# Mutations in an antibody Fv designed against a peptidylprolyl isomerase

Target, a peptidylprolyl isomerase: MIEGTGASPTVSDTVEVHYHGTLTDGTVFDSSVDRGATIKFGLGQVIKGWQEGLAMMKEGGKATLVIPSELAYGDNGSGGAVPPGATLKFEVELFKVNP

Starting Fv, numbered sequentially along each chain: VH: QVQLPESGPRLVKPSETLSLTCSVSGESINRLILAWTWIRQHPGKGLEWIGNILHNGETNYSPSLKTRLTISIDTSKNQFYLRLNSATAADTAVYYCARGWIIHGLRGPYIGLMDVWGQGTTVTVSS VL: DIVMTQSPLSLPVTPGEPASISCRSSQSVNDSDGNNYLDWYLQKPGQSPQLLIYLASNRFSGVPDRFSGSGSGTYFTLKISRVEAEDVGVYYCMQSVHNTGTFGQGTKVEIK

Here is the predicted structure of the unmutated complex.
Amino acid sequence: MIEGTGASPTVSDTVEVHYHGTLTDGTVFDSSVDRGATIKFGLGQVIKGWQEGLAMMKEGGKATLVIPSELAYGDNGSGGAVPPGATLKFEVELFKVNP
Amino acid sequence: QVQLPESGPRLVKPSETLSLTCSVSGESINRLILAWTWIRQHPGKGLEWIGNILHNGETNYSPSLKTRLTISIDTSKNQFYLRLNSATAADTAVYYCARGWIIHGLRGPYIGLMDVWGQGTTVTVSS
Amino acid sequence: DIVMTQSPLSLPVTPGEPASISCRSSQSVNDSDGNNYLDWYLQKPGQSPQLLIYLASNRFSGVPDRFSGSGSGTYFTLKISRVEAEDVGVYYCMQSVHNTGTFGQGTKVEIK
Repeated sequence: MIEGTGASPTVSDTVEVHYHGTLTDGTVFDSSVDRGATIKFGLGQVIKGWQEGLAMMKEGGKATLVIPSELAYGDNGSGGAVPPGATLKFEVELFKVNP
Repeated sequence: QVQLPESGPRLVKPSETLSLTCSVSGESINRLILAWTWIRQHPGKGLEWIGNILHNGETNYSPSLKTRLTISIDTSKNQFYLRLNSATAADTAVYYCARGWIIHGLRGPYIGLMDVWGQGTTVTVSS
Repeated sequence: DIVMTQSPLSLPVTPGEPASISCRSSQSVNDSDGNNYLDWYLQKPGQSPQLLIYLASNRFSGVPDRFSGSGSGTYFTLKISRVEAEDVGVYYCMQSVHNTGTFGQGTKVEIK
């Protein structure tokens, strides 16, 4: 975990990140790092675990988020790649708040 | 460098099956976060999305083509395939394969972001 | 089926001037999650299409910052702040909500 020095985002903010998401067995299910480009999200428009986790970060920071299914995709999962009940692990790097 | 050359017969007779191969190089096709996609472009026209296939064989098909369409994958050969039954002259087009990505949104996956395309291969359906 | 309608279909431009292309969907491409499942592609003459914008407003790696995307729900815009000669070609919007794709009919941008 690397603490950043800039602003912390709120749910009304847009964030620019790299992320690398794995299941508990290490299987990659989603990754901006693998795509080779950062992505911008409205923080209020992502899963709850991200909203909580990124709100604790500052610009320039890097963290590992371990998100239980209740704060992620729950019993429904997502697209076959995220099974029902899955706990998700994300490596997240926060580049900018409101880029 | 990831490359996606398309190959297969350039001339298909009406009522026969149009069959194409996309050979993936520079990357394993067996990746859970990717979607392998077919697109075509009729002469002088725009792009038409055909369908995609995931590493596990799961497919999504254009509703207009689904009754004639089979997309398949062979991870051991690093290839995926297009099969379109009962070809007609209306199937004459340039066919592209493309790599897409799965991004998990709040309620489900987004499958798009086609960042690598093949060069395209022209298929003519004619007697 | 979601129908994507682009406007204009033909857009002659002078280099250095701005350009704007719109894309309208018959149904919302915002899947109640706040994300808009809408991409933009450019097909330059004689080339395969290339990705410009994904999720309505994210510029793909290597795409010049003169390109920007905006919009939500059923109406989206691609803007080029200052058109360059290399920007000629056909621009397509594409929706991918609910795991199937549909392209718009294309907008041909050419130097007049």

All structures and effects on binding described here were computed, and none was measured experimentally.

## The CDR-H3 tip and CDR-H1

The first variant carried VH L106→Y in CDR-H3, where the leucine rested against target I47. Predicted affinity following this mutation turned out essentially unchanged. The tyrosine reached target V46 as well as I47, but the extra contact apparently added little, and the starting Fv remained the working design.

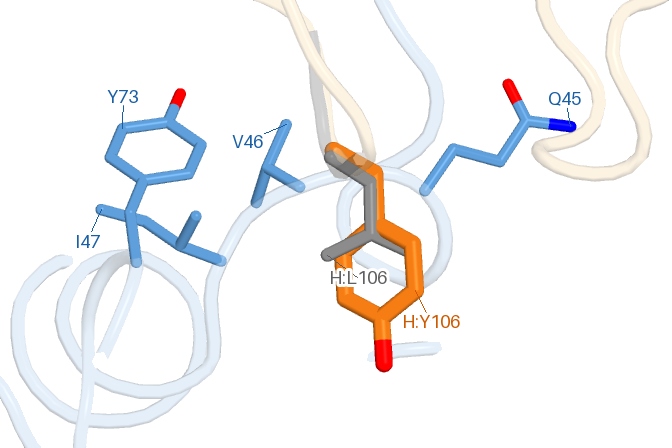
VH L106→Y, with the old side chain in gray, the new one in orange, and target Q45, V46, I47 and Y73 in blue. Throughout, dashed lines are the polar contacts of just the one model drawn; the text counts only contacts that most of the models share.

VH L106→V shortened the same leucine beside target I47. In brief, binding was predicted to be worse. The complex could not be modelled reliably, so no contacts were available to explain the decline.

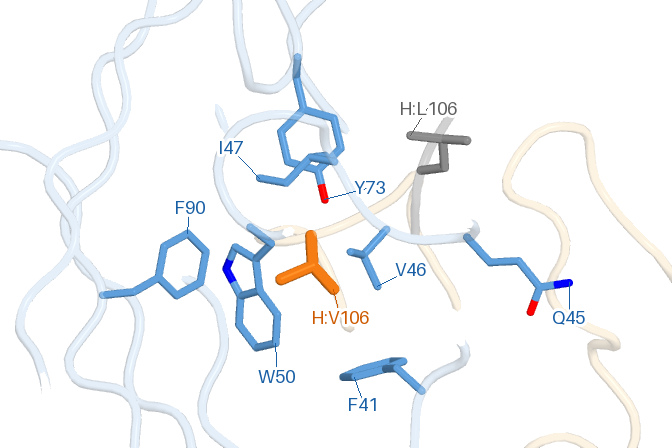
VH L106→V, overlaid on the earlier design's pose, near target F41, V46, I47 and Y73.

VH L32→V altered a CDR-H1 leucine lying against target T27 and A81. With this mutation, affinity was expected to stay about level. Valine retained both contacts, suggesting that they did not require leucine's full length, but it was not adopted.

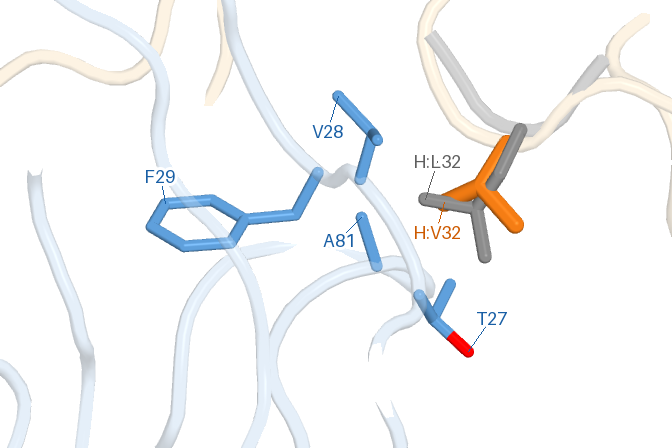
VH L32→V beside target T27, V28, F29 and A81.

## CDR-L1 and target Q45

VL D33→K reversed the charge of a CDR-L1 residue that only grazed target Q45. Computed affinity came out higher, and the mutation entered the working design. The lysine lay against Q45 and hydrogen-bonded to it through its own backbone, while VL N35 bonded to the Q45 backbone. Contacts also shifted elsewhere: VH G105 gained a backbone hydrogen bond to target D30, VH H104 lost its bond to target F29, and VH L106 left target I47. Closer engagement of Q45 probably helped, as no new salt bridge appeared.

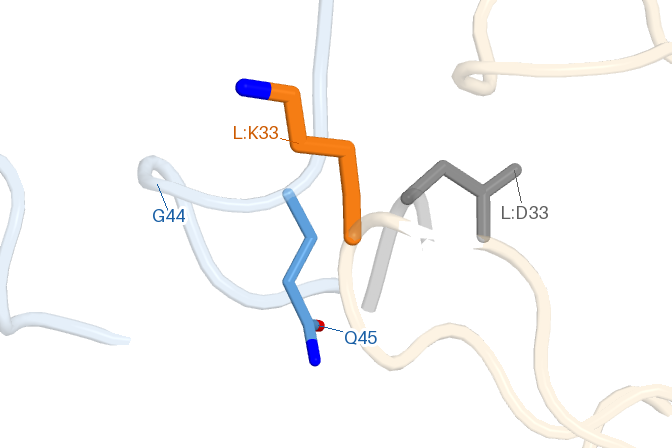
VL D33→K next to target G44 and Q45.

## The target surface from V28 to R35

VH W101→H replaced a CDR-H3 tryptophan that covered target D34 and R35. The predicted result was far weaker binding. No dependable structure emerged, although a smaller, more polar ring plausibly could not supply the indole's broad packing surface.

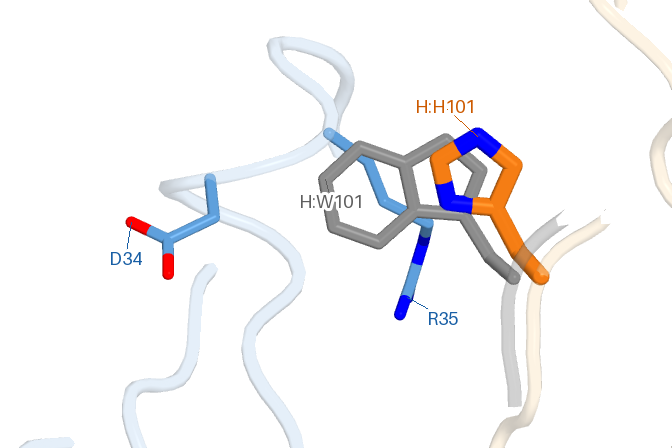
VH W101→H facing target D34 and R35.

VH I33→T introduced a hydroxyl into CDR-H1, where isoleucine touched target V28, F29 and D34. With threonine in place, affinity was expected to increase, and the mutation joined VL D33→K in the working design. Threonine kept target V28 and F29 and exchanged D34 for D30. VH G105 gained a main-chain hydrogen bond with target I47, though VL K33 lost its bond to target Q45. A small polar side chain may have suited the neighbouring aspartates better than a purely hydrophobic one.

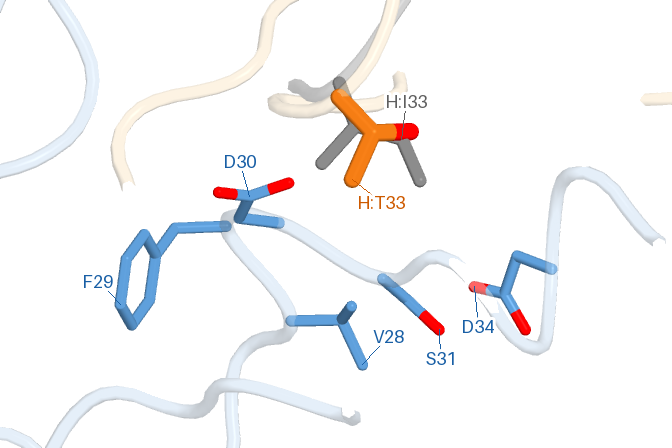
VH I33→T alongside target V28, F29, D30 and D34.

## The VL framework and CDR-H2

VL Y54→I removed a framework tyrosine that contacted target I39 and hydrogen-bonded to the backbone of target T38. Modelled affinity proved about the same. Isoleucine lost the bond and scarcely reached I39, but new contacts from VH R107 to target Q45 and V46 may have compensated. The tyrosine was retained.

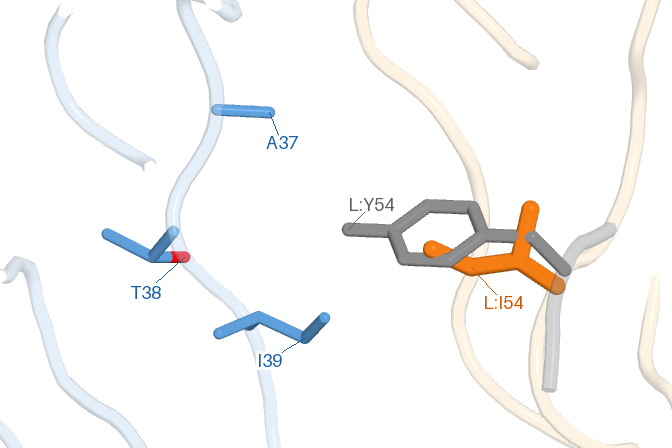
VL Y54→I near target A37, T38 and I39.

VH E58→K reversed a CDR-H2 charge at the fringe of target G79 and G80. The predicted effect on binding was negligible. Lysine made no persistent contact with the target, consistent with a peripheral position where charge mattered little.

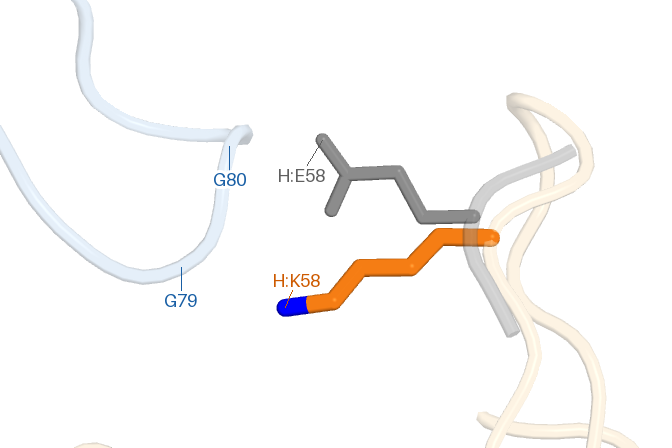
VH E58→K near target G79 and G80.

VH E58→W replaced the same glutamate, marginally in touch with those glycines, with a large aromatic residue. Affinity was again expected to hold steady. The indole settled against both glycines, and VH R107 bonded to the backbone of target V46, yet these additions seemed to bring no net benefit. Neither mutation of VH E58 was kept.

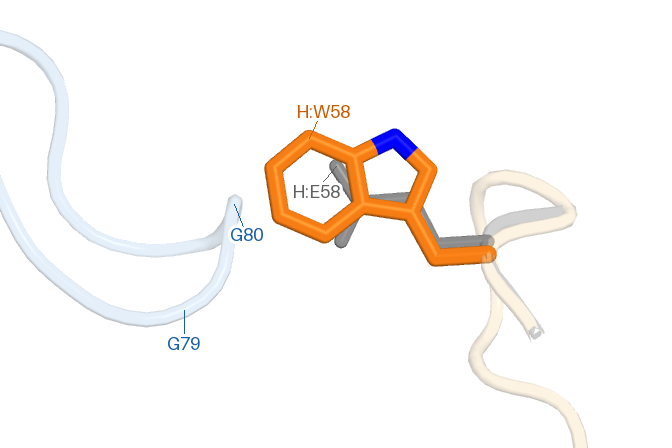
VH E58→W beside target G79 and G80.

## CDR-H1 and the flanks of the CDR-H3 tip

VH L32→W enlarged the leucine that by then touched target T27, F29 and A81. Predicted affinity turned out much as before, so leucine stayed. Tryptophan reached target L23 in place of F29, possibly trading one hydrophobic contact for an equivalent one.

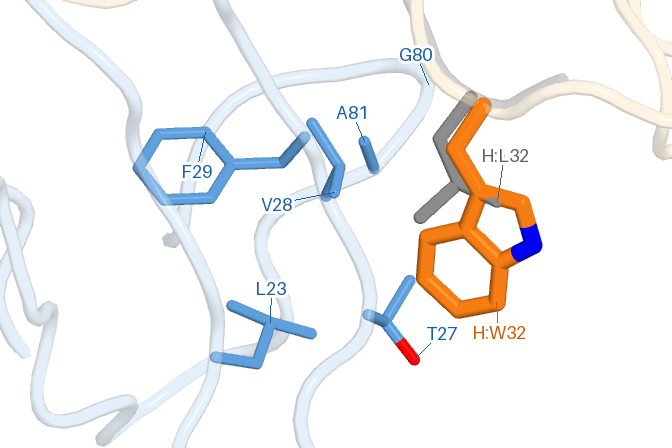
VH L32→W among target L23, T27, F29 and A81.

VH I102→R placed a charge in CDR-H3, where isoleucine brushed target F29 and D30. In short, the prediction was poorer binding. Arginine hydrogen-bonded to the backbone of target G79, but the bond between VH G105 and target I47 disappeared. The long, charged side chain may have unsettled the loop tip.

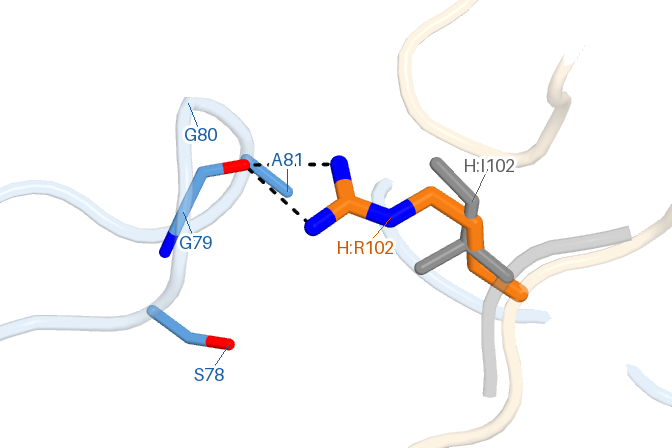
VH I102→R by target S78, G79, G80 and A81.

VH L106→V was tested again, now in a working design where the leucine's contact was a backbone hydrogen bond to target Y73. In this setting, affinity was expected to stay put. Valine met target F41, perhaps offsetting the loss of that bond and of the one between VH G105 and target I47. It was not kept, but the contrast with its earlier result suggested that its effect depended on the surrounding sequence.

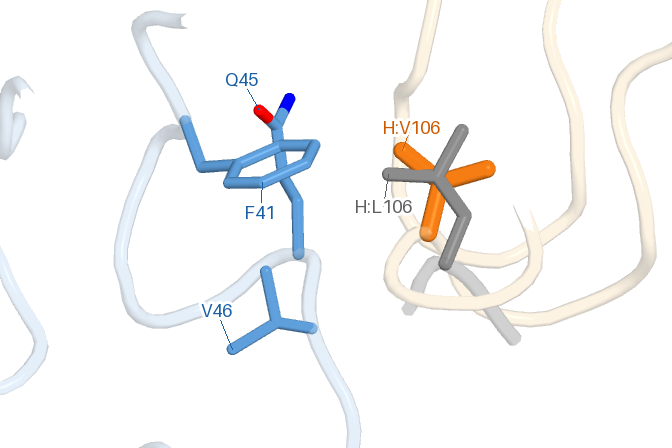
VH L106→V near target F41, Q45 and V46.

VH L32→I moved the branch point of the side chain contacting target T27, F29 and A81. Computed affinity came out lower. Isoleucine touched target V28 instead of T27, while VH T33 lost contact with target D30 and VL K33 with target Q45. A subtle shift in fit was plausible, but branching alone was an insufficient explanation, since valine had been tolerated in the starting Fv.

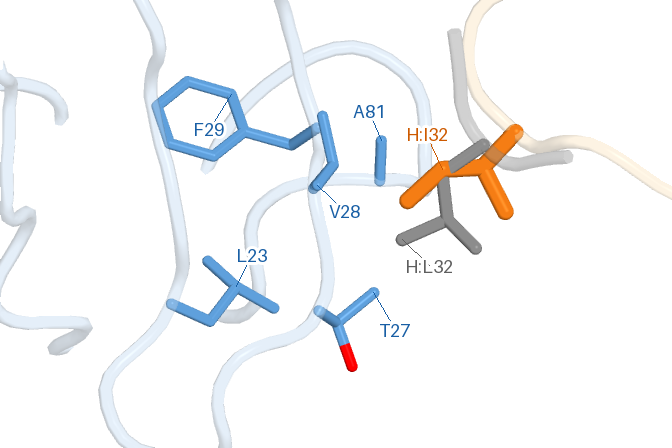
VH L32→I among target T27, V28, F29 and A81.

VH T33→F substituted an aromatic ring for the threonine against target V28, F29 and D30. In short, binding was predicted to weaken. Phenylalanine kept these contacts and added target D34, which isoleucine had also touched. Both comparisons with threonine suggested that hydrophobic bulk was a poor match for this acidic patch.

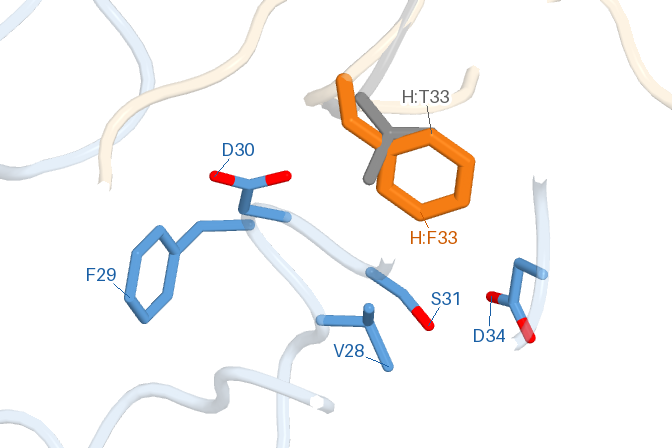
VH T33→F alongside target V28, F29, D30 and D34.

## The target loop around S78 and G79

VH L54→W enlarged a CDR-H2 leucine that only skimmed target G79. With this mutation, affinity was predicted to remain similar, and the working design stood. Tryptophan leaned on G79, but VH H104 lost packing against target Y73 and S78, and VL Y54 lost its bond to target T38. The gains and losses may have cancelled.

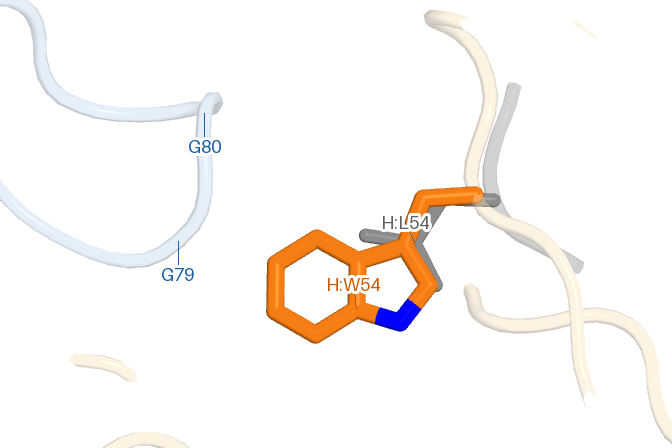
VH L54→W next to target G79 and G80.

VH H104→N changed a CDR-H3 histidine nestled among target F29, D30, Y73, S78, G79, A81 and V82. Modelled affinity proved lower. Asparagine preserved the hydrogen bonds to target D30, Y73 and S78 and added one to the F29 backbone, but its packing shrank to F29 and D30. Hydrogen bonding apparently could not replace the ring's ability to fill this site.

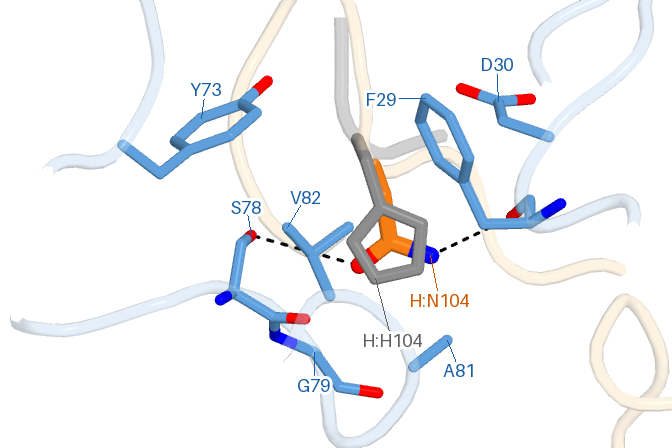
VH H104→N surrounded by target F29, D30, Y73, S78, A81 and V82.

## CDR-H3 positions 101 and 105

VH W101→F put a smaller aromatic residue in place of the tryptophan on target D34 and R35. In brief, binding was predicted to worsen. Phenylalanine held R35 but no longer reached D34. Together with the histidine variant, this suggested that the indole's size mattered beyond aromaticity alone.

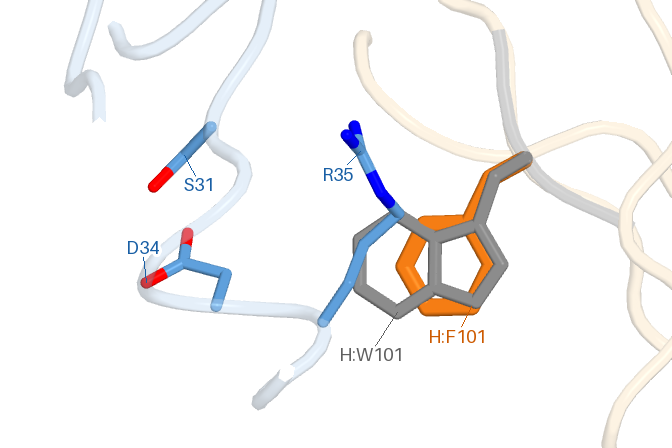
VH W101→F facing target S31, D34 and R35.

VH G105→I added a side chain at the CDR-H3 tip, where glycine made backbone hydrogen bonds to target D30, I47 and Y73. With isoleucine present, affinity was expected to rise, and the mutation was kept. Those bonds survived, and the side chain packed among target Y19, F41, V46, W50 and F90. Filling this largely aromatic pocket probably outweighed the loss of VH H104's packing against target Y73 and VH L106's bond to it.

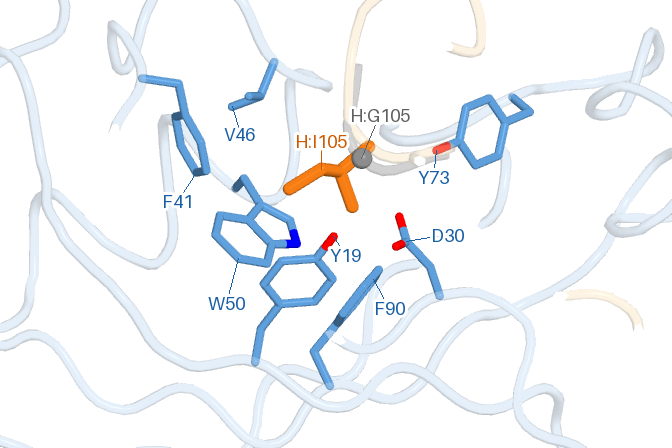
VH G105→I among target Y19, F41, V46, W50, Y73 and F90.

## The complete interface

The best design combined VL D33→K + VH I33→T + VH G105→I and was predicted to bind far better than the starting Fv, with a confidently modelled interface.

Final sequence: VH: QVQLPESGPRLVKPSETLSLTCSVSGESINRLTLAWTWIRQHPGKGLEWIGNILHNGETNYSPSLKTRLTISIDTSKNQFYLRLNSATAADTAVYYCARGWIIHILRGPYIGLMDVWGQGTTVTVSS VL: DIVMTQSPLSLPVTPGEPASISCRSSQSVNDSKGNNYLDWYLQKPGQSPQLLIYLASNRFSGVPDRFSGSGSGTYFTLKISRVEAEDVGVYYCMQSVHNTGTFGQGTKVEIK

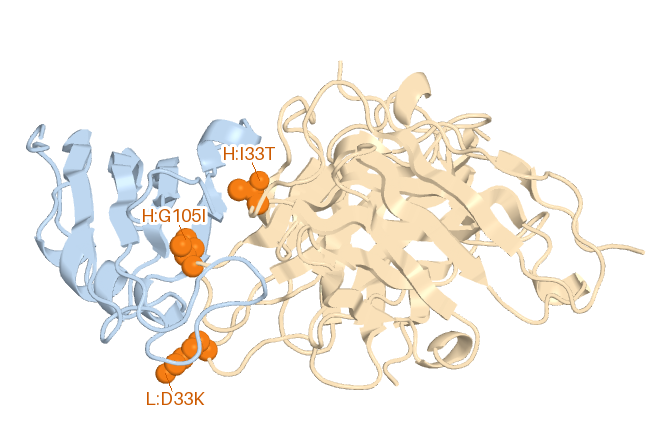
The final complex, with the target in pale blue, the Fv in pale orange and the side chains that differ from the start as orange spheres.

The predictions favored an interface centred on CDR-H3: a hydrophobic isoleucine at VH 105 in the target's aromatic pocket, histidine at VH 104 against target F29, D30 and A81, and tryptophan at VH 101 across target D34 and R35. Backbone hydrogen bonds to target D30, I47 and Y73 anchored this loop. Around it, the models preferred a small polar threonine at VH 33 and lysine over aspartate at VL 33, beside target Q45.

They disfavored smaller side chains at VH 101 and 104, arginine at VH 102, hydrophobic bulk at VH 33 and isoleucine at VH 32. Larger aromatic residues at VH 32, 54, 58 and 106 brought no clear predicted gain. Added hydrophobic bulk improved modelled binding only where it filled the pocket while keeping that residue's backbone hydrogen bonds.